A phenylalanine on a helix of the target, an NAD-dependent protein deacetylase from Bacillota, offers its ring to a tyrosine, a tryptophan and a leucine of the starting nanobody. Every structure and binding effect described here is computed, and nothing has been measured.

The target sequence: MENISEVKKIIKESNNIVFFGGAGVSTASGVPDFRSATGLYNRNNDSDYSPEYMLSHEFFTNHPDKFMDYVKENLMIEGIRPNDCHKALVKLENIGKLKAVITQNIDSLHQEAGSKNVIELHGNLRDYYCLDCGKKFDLDYVKSFNRAAKCDVCRGLVRPDIVLYGESLNSDNLSYAVKLISETDVLIVGGTSLVVYPAAGLIDFYRGNKLIVINMDPTPKDKSADFLLQGDISKIMKELVEGV

The starting nanobody: DVQLVESGGGLVQAGGSLRLSCAASGFTFKNYDMYWGRQAPGKGREWVSGISPSGSITAYASSVKGRFTISRDNAKNTLYLQMNNLKPEDTALYYCVKLWMTPSMDDGGWKLNAYWGQGTQVTVSS

Folding the sequences together gives this model.
């Protein structure tokens, strides 16, 4: 496939690039994809509750201690580091070519790599807040508890700043993502397929002619992109930014 | 019961202007992103413009940027689209759209939801 050299030229010539990152960006760093055979659903076969319910608003309000046990055991993955995809995106941002990263991932690896403009569609696991008074807390505070953390001012429950099942996405993040995609010259969709949300829903806002899809296992819909690169997102992104 | 009722369409000559309105009810309008979509004869639906709950973030399709202006009045639960310098290719059925995302195990971790109004016809003659 000769698309690599043409995509490198597009990146070199553009100063208006947006990257949308799916789960595959994080799985290249060793973060489990909860939709795979080794994902969260399969790892919780012994649970009394489904993973979807355990990550719901209802479950948090009814069983806050069990909710936090689940999050700590399954979502707070330690020892992971940014991969070459994260690093490539930082390089592009630092030289003024990349406008933003839009990500479905909640692991903060883009920020850890040094990306500055990151739109986290599902929220994150580094920020917490008290339900009653709104006081903000960090991850270290929450991890010091063996149970659901309590606010040190008002004793309210402290929850993560993630979107739970039964809640709606933060509208500002959706608005920012739509604006970025609608205004960009080059849109790179990496680590996911165009048939998989959120990419499937957001792609309709892109009207340019430089849609680049990078996916390990492309679907027929991905072939409708202007450029399709099959392979490991970490290796491909590293190659794409060589010499920029 | 979500309702989106569009009005303000009609016949206009090329170069003319129209202002579309959308009356919203059945949900807390001020909390949601709102969009305009359109469908030209024989074509699929396409988005036109979007606006954040506060109105501070707006987005436009490249084909209408600079000619169309989206706005909202949260006190009246009303969405607007000011369309200037209309062209024959703007001829379409125009829809008010409520768009939002929720988490989902089946759709990449979340799901896109949309509610489309009934539409108002805009016809631009040359």
């Amino acid at each position: 496939m000769e698309n690599i050299s043409e995509v490198k030229k597009i990146i070199k010539e553009s100063n208006n690039i947006v990257f949308f990152g799916g789960a595959g960006v994080s799985t290249a760093s060793g973060v489990p994809d909860f939709r795979s055979a080794t994902g969260l659903y399969n790892r919780n076969n012994d649970s009394d509750y489904s993973p979807e319910y355990m990550l719901s608003h209802e479950f948090f309000t009814n069983h806050p201690d069990k909710f936090m046990d689940y999050v700590k055991e399954n979502l707070m993955i330690e020892g992971i580091r940014p991969n070459d995809c994260h690093k490539a995106l930082v390089k592009l941002e630092n030289i003024g070519k990349l406008k933003a990263v839009i990500t479905q991932n909640i692991d903060s690896l883009h920020q850890e790599a040094g990306s500055k403009n990151v739109i986290e569609l599902h929220g994150n696991l580094r920020d917490y807040y008290c339900l009653d008074c709104g006081k903000k807390f960090d991850l270290d505070y929450v991890k010091s508890f063996n149970r659901a953390a309590k606010c040190d001012v008002c004793r309210g429950l402290v929850r993560p700043d993630i979107v739970l099942y039964g809640e709606s996405l933060n509208s500002d993040n959706l608005s920012y993502a739509v604006k970025l995609i609608s205004e960009t010259d080059v849109l790179i969709v990496g680590g996911t397929s165009l048939v998989v949300y959120p990419a499937a829903g957001l792609i309709d806002f892109y009207r340019g002619n430089k849609l680049i899809v990078i996916n390990m296992d492309p679907t027929p819909k991905d072939k409708s992109a202007d450029f399709l690169l099959q392979g490991d997102i970490s290796k491909i992104m590293k190659e794409l930014v060589e010499g920029v | 019961d979500v309702q989106l009722v569009e009005s303000g369409g009609g016949l206009v000559q090329a170069g003319g202007s129209l202002r579309l309105s959308c009356a919203a009810s059945g949900f807390t309008f001020k909390n949601y992103d709102m969009y305009w979509g359109r469908q030209a004869p024989g074509k699929g639906r396409e988005w036109v413009s979007g606006i954040s709950p506060s109105g501070s973030i707006t987005a436009y399709a490249s084909s209408v940027k600079g000619r169309f202006t989206i706005s909202r009045d949260n006190a009246k639960n009303t969405l607007y689209l000011q369309m200037n310098n209309l062209k024959p290719e703007d001829t379409a059925l125009y829809y008010c759209v409520k768009l939002w995302m929720t988490p989902s195990m089946d759709d990449g971790g979340w799901k896109l939801n949309a509610y489309w109004g009934q539409g108002t016809q805009v016809t631009v003659s040359s």

Numbering runs sequentially along each chain, without an antibody scheme. That phenylalanine is target Phe205, and the starting nanobody is the current lead until a mutant displaces it.

What does G108T do in CDR3, where the binder's Gly108 makes a backbone hydrogen bond to target Gln104? The mutant is far inferior by the score, and its position on the target becomes uncertain. Threonine branches right beside the backbone, which may strain this part of the loop.

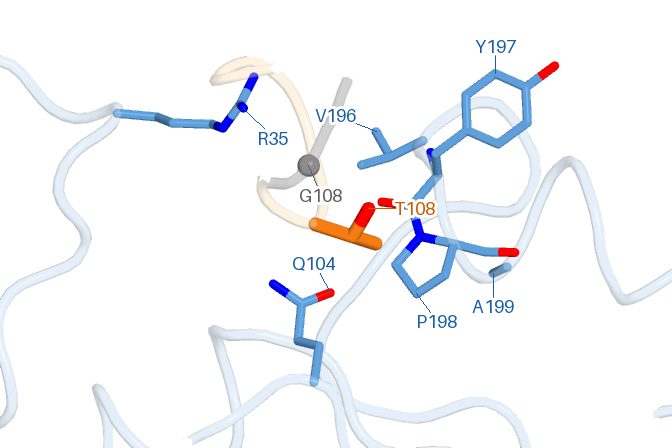
G108T laid onto the earlier design's pose, with the old residue gray, the new side chain orange and target residues, including Arg35, Gln104 and Tyr197, blue. These views use one predicted model apiece and draw its polar contacts as dashes; a bond that most other predictions lack is treated as absent in the text.

How does D33H+I57R fare, given that Asp33 in CDR1 hydrogen-bonds to target Ser175, and Ile57 in CDR2 rests against target Ser175, Tyr176 and Lys179? Predicted affinity decreases sharply, and no reliable binding mode emerges. Histidine may break the hydrogen bonds and arginine may repel Lys179, but their effects cannot be separated.

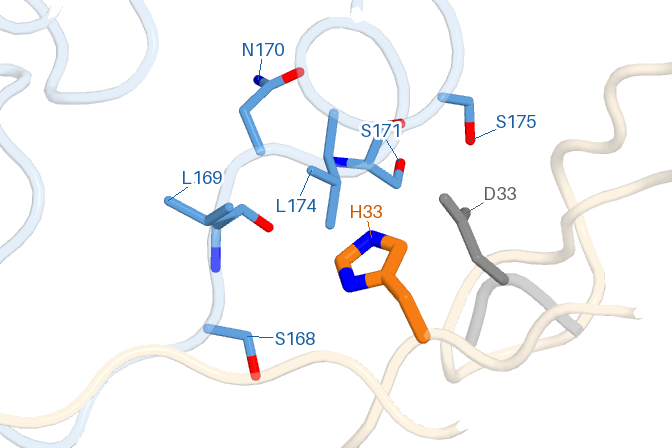
D33H, with target residues including Ser171, Leu174 and Ser175.

And I57Y+P103H, which changes the same isoleucine along with a CDR3 proline lying against target Val163, Leu164 and Tyr165? The pair is predicted to be severely damaging, leaving the nanobody without a trustworthy placement. Tyrosine could be too bulky for the helix surface, or histidine too polar for the proline's greasy patch.

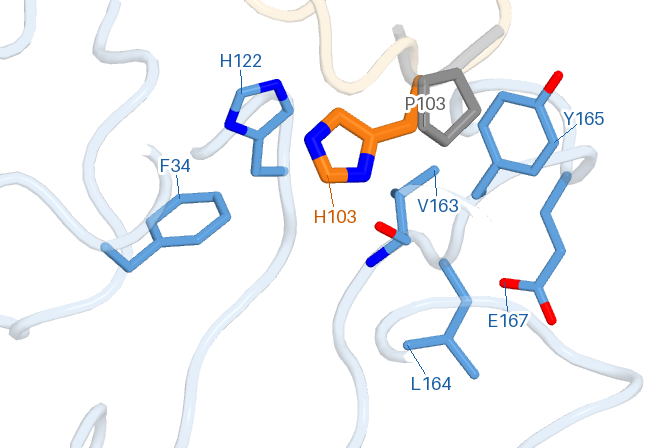
P103H, with target residues including Val163, Leu164 and Tyr165.

What follows from D107V, at a CDR3 aspartate that leans on target Tyr197? This mutant is expected to be a much weaker binder, and its contacts cannot be read with confidence. Although valine might seem a good partner for a ring, the loop may depend on aspartate's charge or backbone preferences.

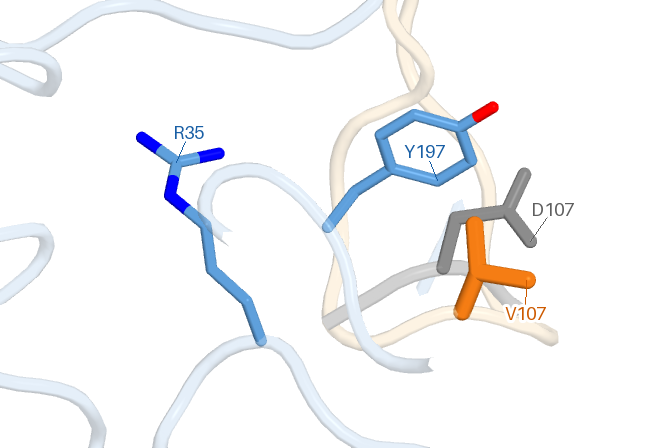
D107V beside target Arg35 and Tyr197.

Binder Asp33 bonds to target Ser175, while nearby Tyr35 contacts target Val178 and Phe205, so what comes of D33F+Y35F? The modelled interface deteriorates badly, with no dependable pose. Both substitutions remove hydrogen-bonding groups and the first also adds bulk, so either could be responsible.

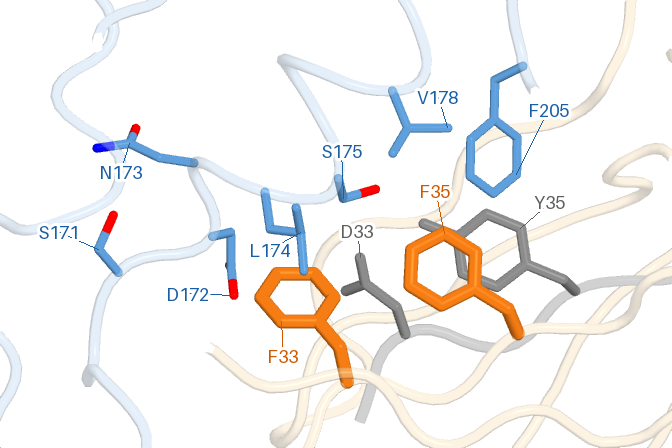
D33F+Y35F, with target residues including Ser175, Val178 and Phe205.

What about T102Q, at a CDR3 threonine that only grazes target Glu167 and Ser168? The substitution is predicted to be tolerated, with essentially no change, and the current lead stays. Glutamine brushes the same residues, suggesting that its extra reach finds nothing to hold.

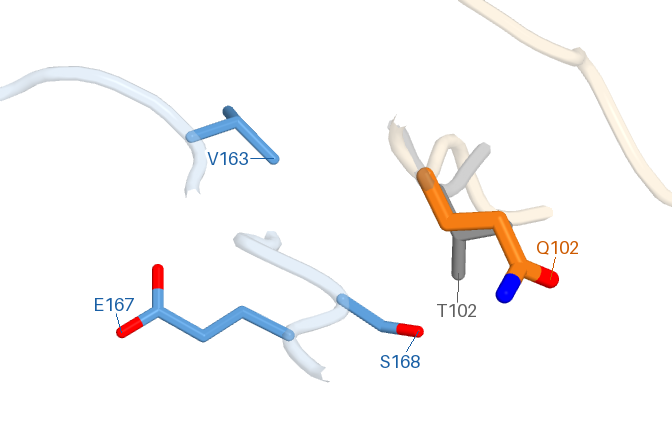
T102Q near target Val163, Glu167 and Ser168.

How does I57L, an exchange of isomers, affect a binder position that sits on target Ser175, Tyr176 and Lys179? Predicted affinity decreases greatly, and the complex is no longer confidently modelled. Size and hydrophobicity are preserved, so the likely issue is shape: isoleucine's branching may suit this helix face or steady the binder's own backbone.

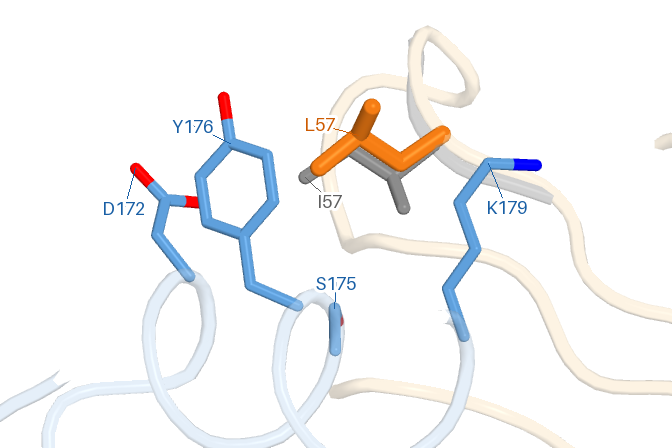
I57L laid onto the earlier design's pose, with target Asp172, Ser175, Tyr176 and Lys179.

What can N31D do at a CDR1 asparagine that has no lasting contact with the target? The mutant is superior by the score and becomes the current lead. Asp31 merely skims target Asn170, too little contact to explain the gain.

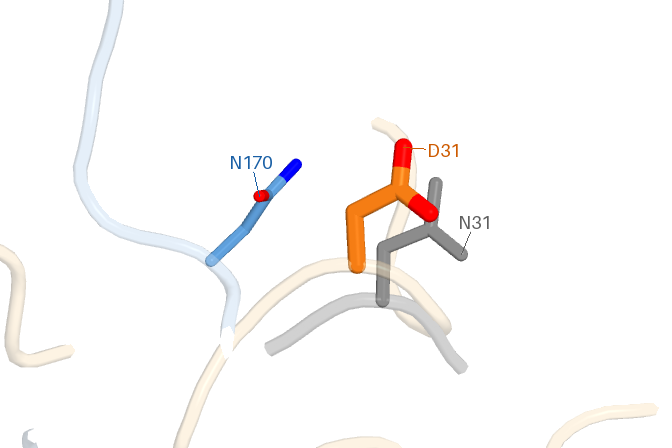
N31D beside target Asn170.

What happens when Y35W enlarges the binder ring that meets target Val178 and Phe205? A far weaker binder is expected, and Tyr35 is kept. With no reliable pose to inspect, one can only infer that the indole is too large for the space.

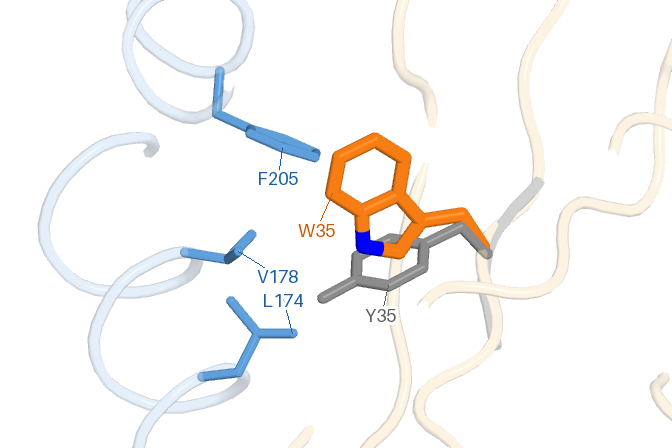
Y35W laid onto the earlier design's pose, with target Leu174, Val178 and Phe205.

Where does P103L take the design, replacing the CDR3 proline on target Val163, Leu164 and Tyr165? The modelled interface improves, and this mutant takes over as the current lead. Leu103 keeps those contacts and adds backbone-to-backbone hydrogen bonds with target Gly166 and Glu167. Proline has no amide hydrogen to donate, so leucine probably frees the main chain to pair with the target loop while still covering the hydrophobic patch.

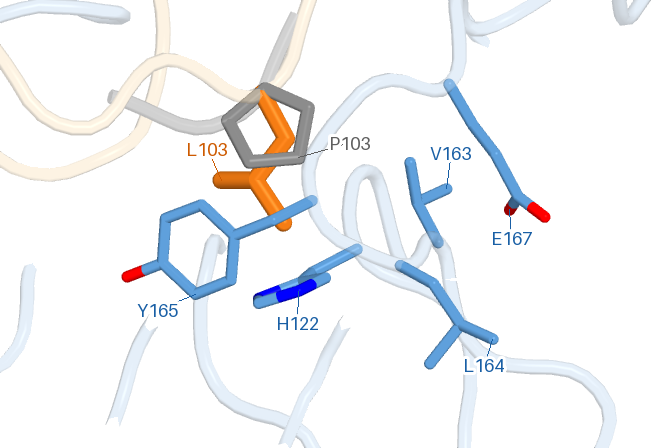
P103L, with target His122, Val163, Leu164, Tyr165 and Glu167.

In the current lead, binder Gly108 is only in glancing contact with target Arg35, so what does G108Y bring? Predicted affinity increases, and the substitution is carried forward. Tyr108 settles against target Glu52. Glycine is evidently not required: tyrosine may reach a new surface while avoiding threonine's branching near the backbone, though the two were tried in different backgrounds.

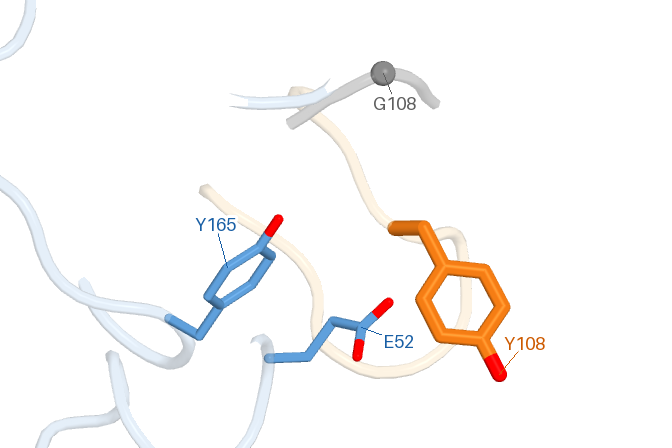
G108Y, with the old binder laid onto the new pose, near target Glu52 and Tyr165.

Met101 in CDR3 pairs its backbone with target Leu169 and touches Leu169, Pro198 and Leu202, whereas binder Ala114 has no stable target contact. What is the effect of M101F+A114I? The pair is predicted to be advantageous, and both substitutions enter the current lead. Phe101 retains methionine's contacts and adds target Leu174 and Gly201, while Ile114 stays off the target. Elsewhere, binder Asp33 loses a hydrogen bond to Ser175, and binder Leu112 loses contact with Gly201. Fuller packing by the ring plausibly outweighs these losses, but this mutant alone cannot assign the credit.

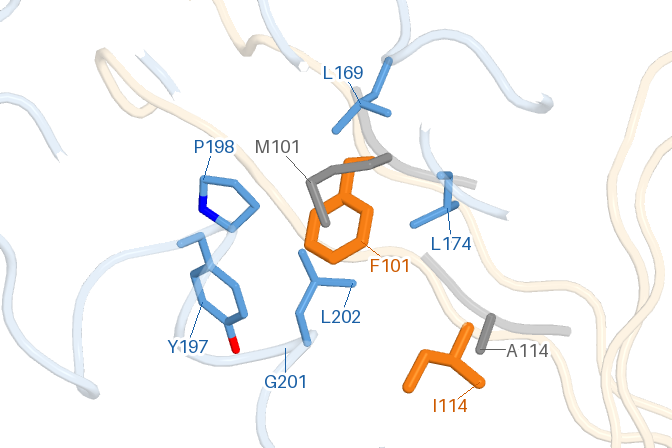
M101F+A114I, with target residues including Leu169, Leu174, Pro198 and Leu202.

What of D106E, which lengthens a CDR3 acid that has no steady partner on the target? The mutant is expected to be a stronger binder and is adopted as the current lead. Glu106 finds no steady partner either, so the contacts leave this result unexplained.

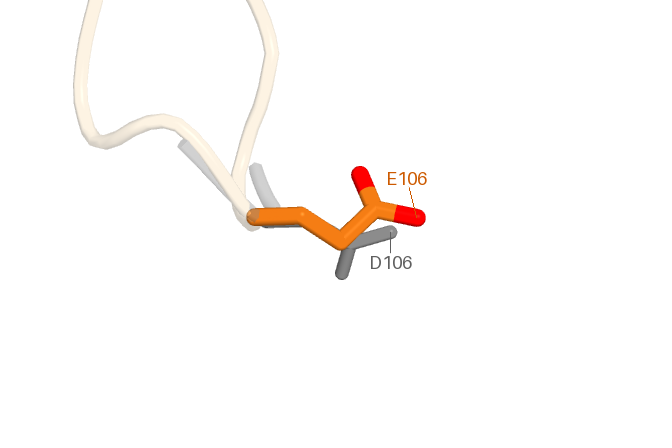
D106E, with no target residue close enough to be drawn.

Binder Phe101 now lies among target Leu169, Leu174, Tyr197, Pro198, Gly201 and Leu202. What does the reversal F101M do, with Ile114 left in place? It is inferior by the score, so phenylalanine stays. Methionine preserves the backbone bond to Leu169 but gives up Leu174 and Tyr197. This isolates position 101 and supports the idea that a broad ring fills the hydrophobic pocket better than a slender chain.

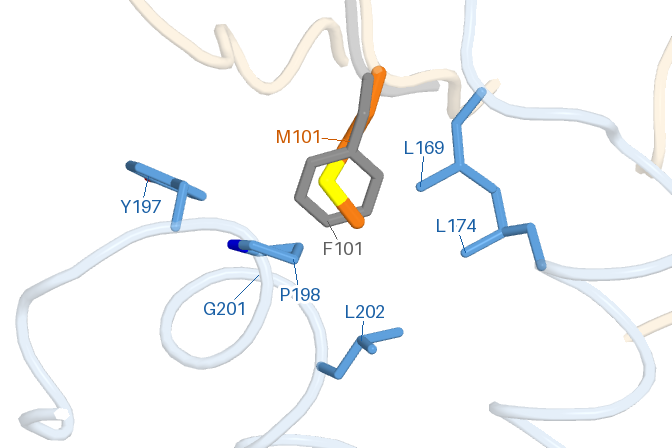
F101M, with target residues including Leu169, Leu174, Tyr197 and Pro198.

How does L112W play out at the CDR3 leucine that rests on target Tyr197? It is predicted to be strongly damaging and is not kept. Trp112 touches both Tyr197 and Gly201, but binder Phe101 loses Gly201 and binder Ala59 loses target Val178. The indole seems to win its new contact by crowding Phe101 and shifting the wider fit.

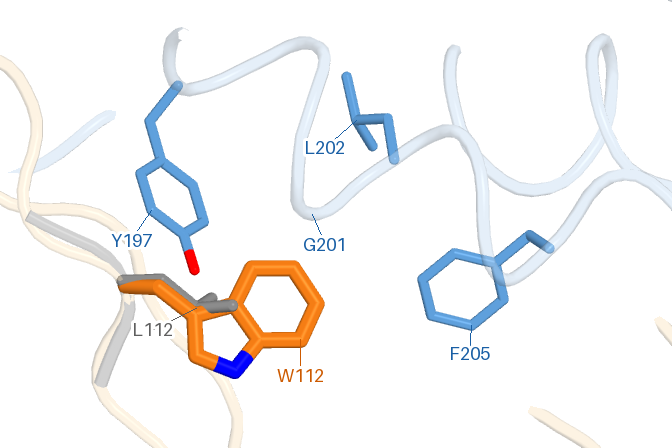
L112W, with target Tyr197, Gly201, Leu202 and Phe205.

What results from T102V, which swaps a hydroxyl for a methyl on the binder threonine now packed against target Ser168? Predicted affinity is about unchanged, and the current lead keeps threonine. Valine lightly touches target Gly166, Glu167 and Ser168, and the result suggests that the hydroxyl contributes little.

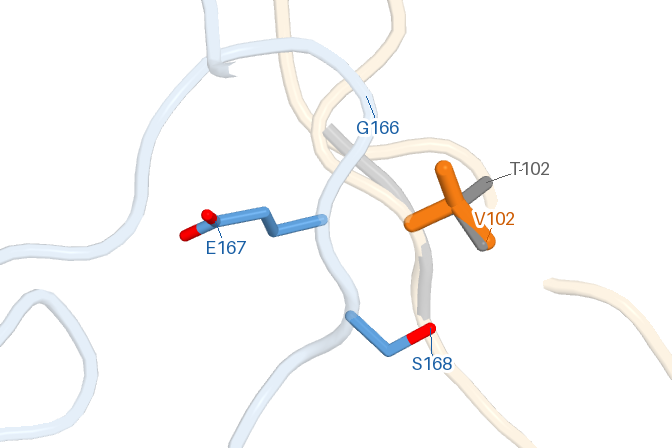
T102V near target Gly166, Glu167 and Ser168.

The best design overall carries N31D+M101F+P103L+D106E+G108Y+A114I. It is far superior to the starting nanobody by the score, and its interface is predicted with confidence.

Its sequence: DVQLVESGGGLVQAGGSLRLSCAASGFTFKDYDMYWGRQAPGKGREWVSGISPSGSITAYASSVKGRFTISRDNAKNTLYLQMNNLKPEDTALYYCVKLWFTLSMEDYGWKLNIYWGQGTQVTVSS

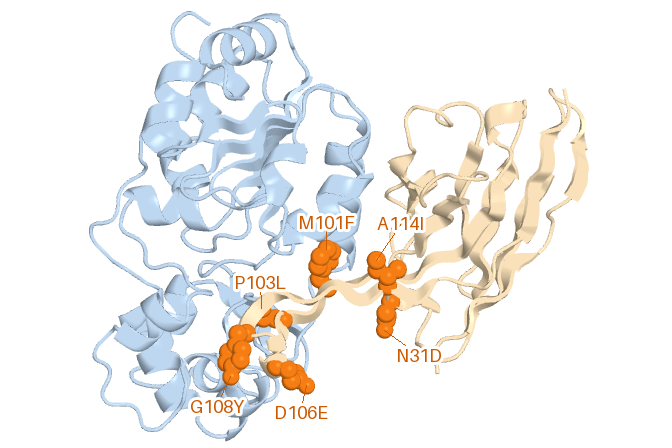
The whole final complex, with the target pale blue, the binder pale orange and the side chains that differ from the start as orange spheres.

What, then, does this target want from a binder? The predictions favor a CDR3 that combines hydrophobic packing with backbone pairing. Position 101 prefers an aromatic ring in the pocket around target Leu169, Leu174 and Pro198. Position 103 prefers a nonpolar residue with a free amide, such as leucine, covering target Val163 to Tyr165 and bonding to Gly166 and Glu167. Tyrosine at 108 reaches target Glu52. Asp31 and Glu106 are favored for unclear reasons, Ile114 is never tested alone, and position 102 accepts threonine, glutamine or valine.

Along the target's helices, the predictions favor keeping binder Ile57 against Ser175, Tyr176 and Lys179, Tyr35 against Val178 and Phe205, and probably the small, polar Asp33 at Ser175, although it is only ever changed in pairs. The modelled interface also includes untested contacts: packing by binder Trp47, Leu99, Met105 and Trp110, and salt bridges from binder Glu46 and Lys65 to target Arg207 and Glu183, respectively. The predictions argue against tryptophan at 35 or 112, valine at 107, threonine at 108, and even so modest a change as leucine at 57.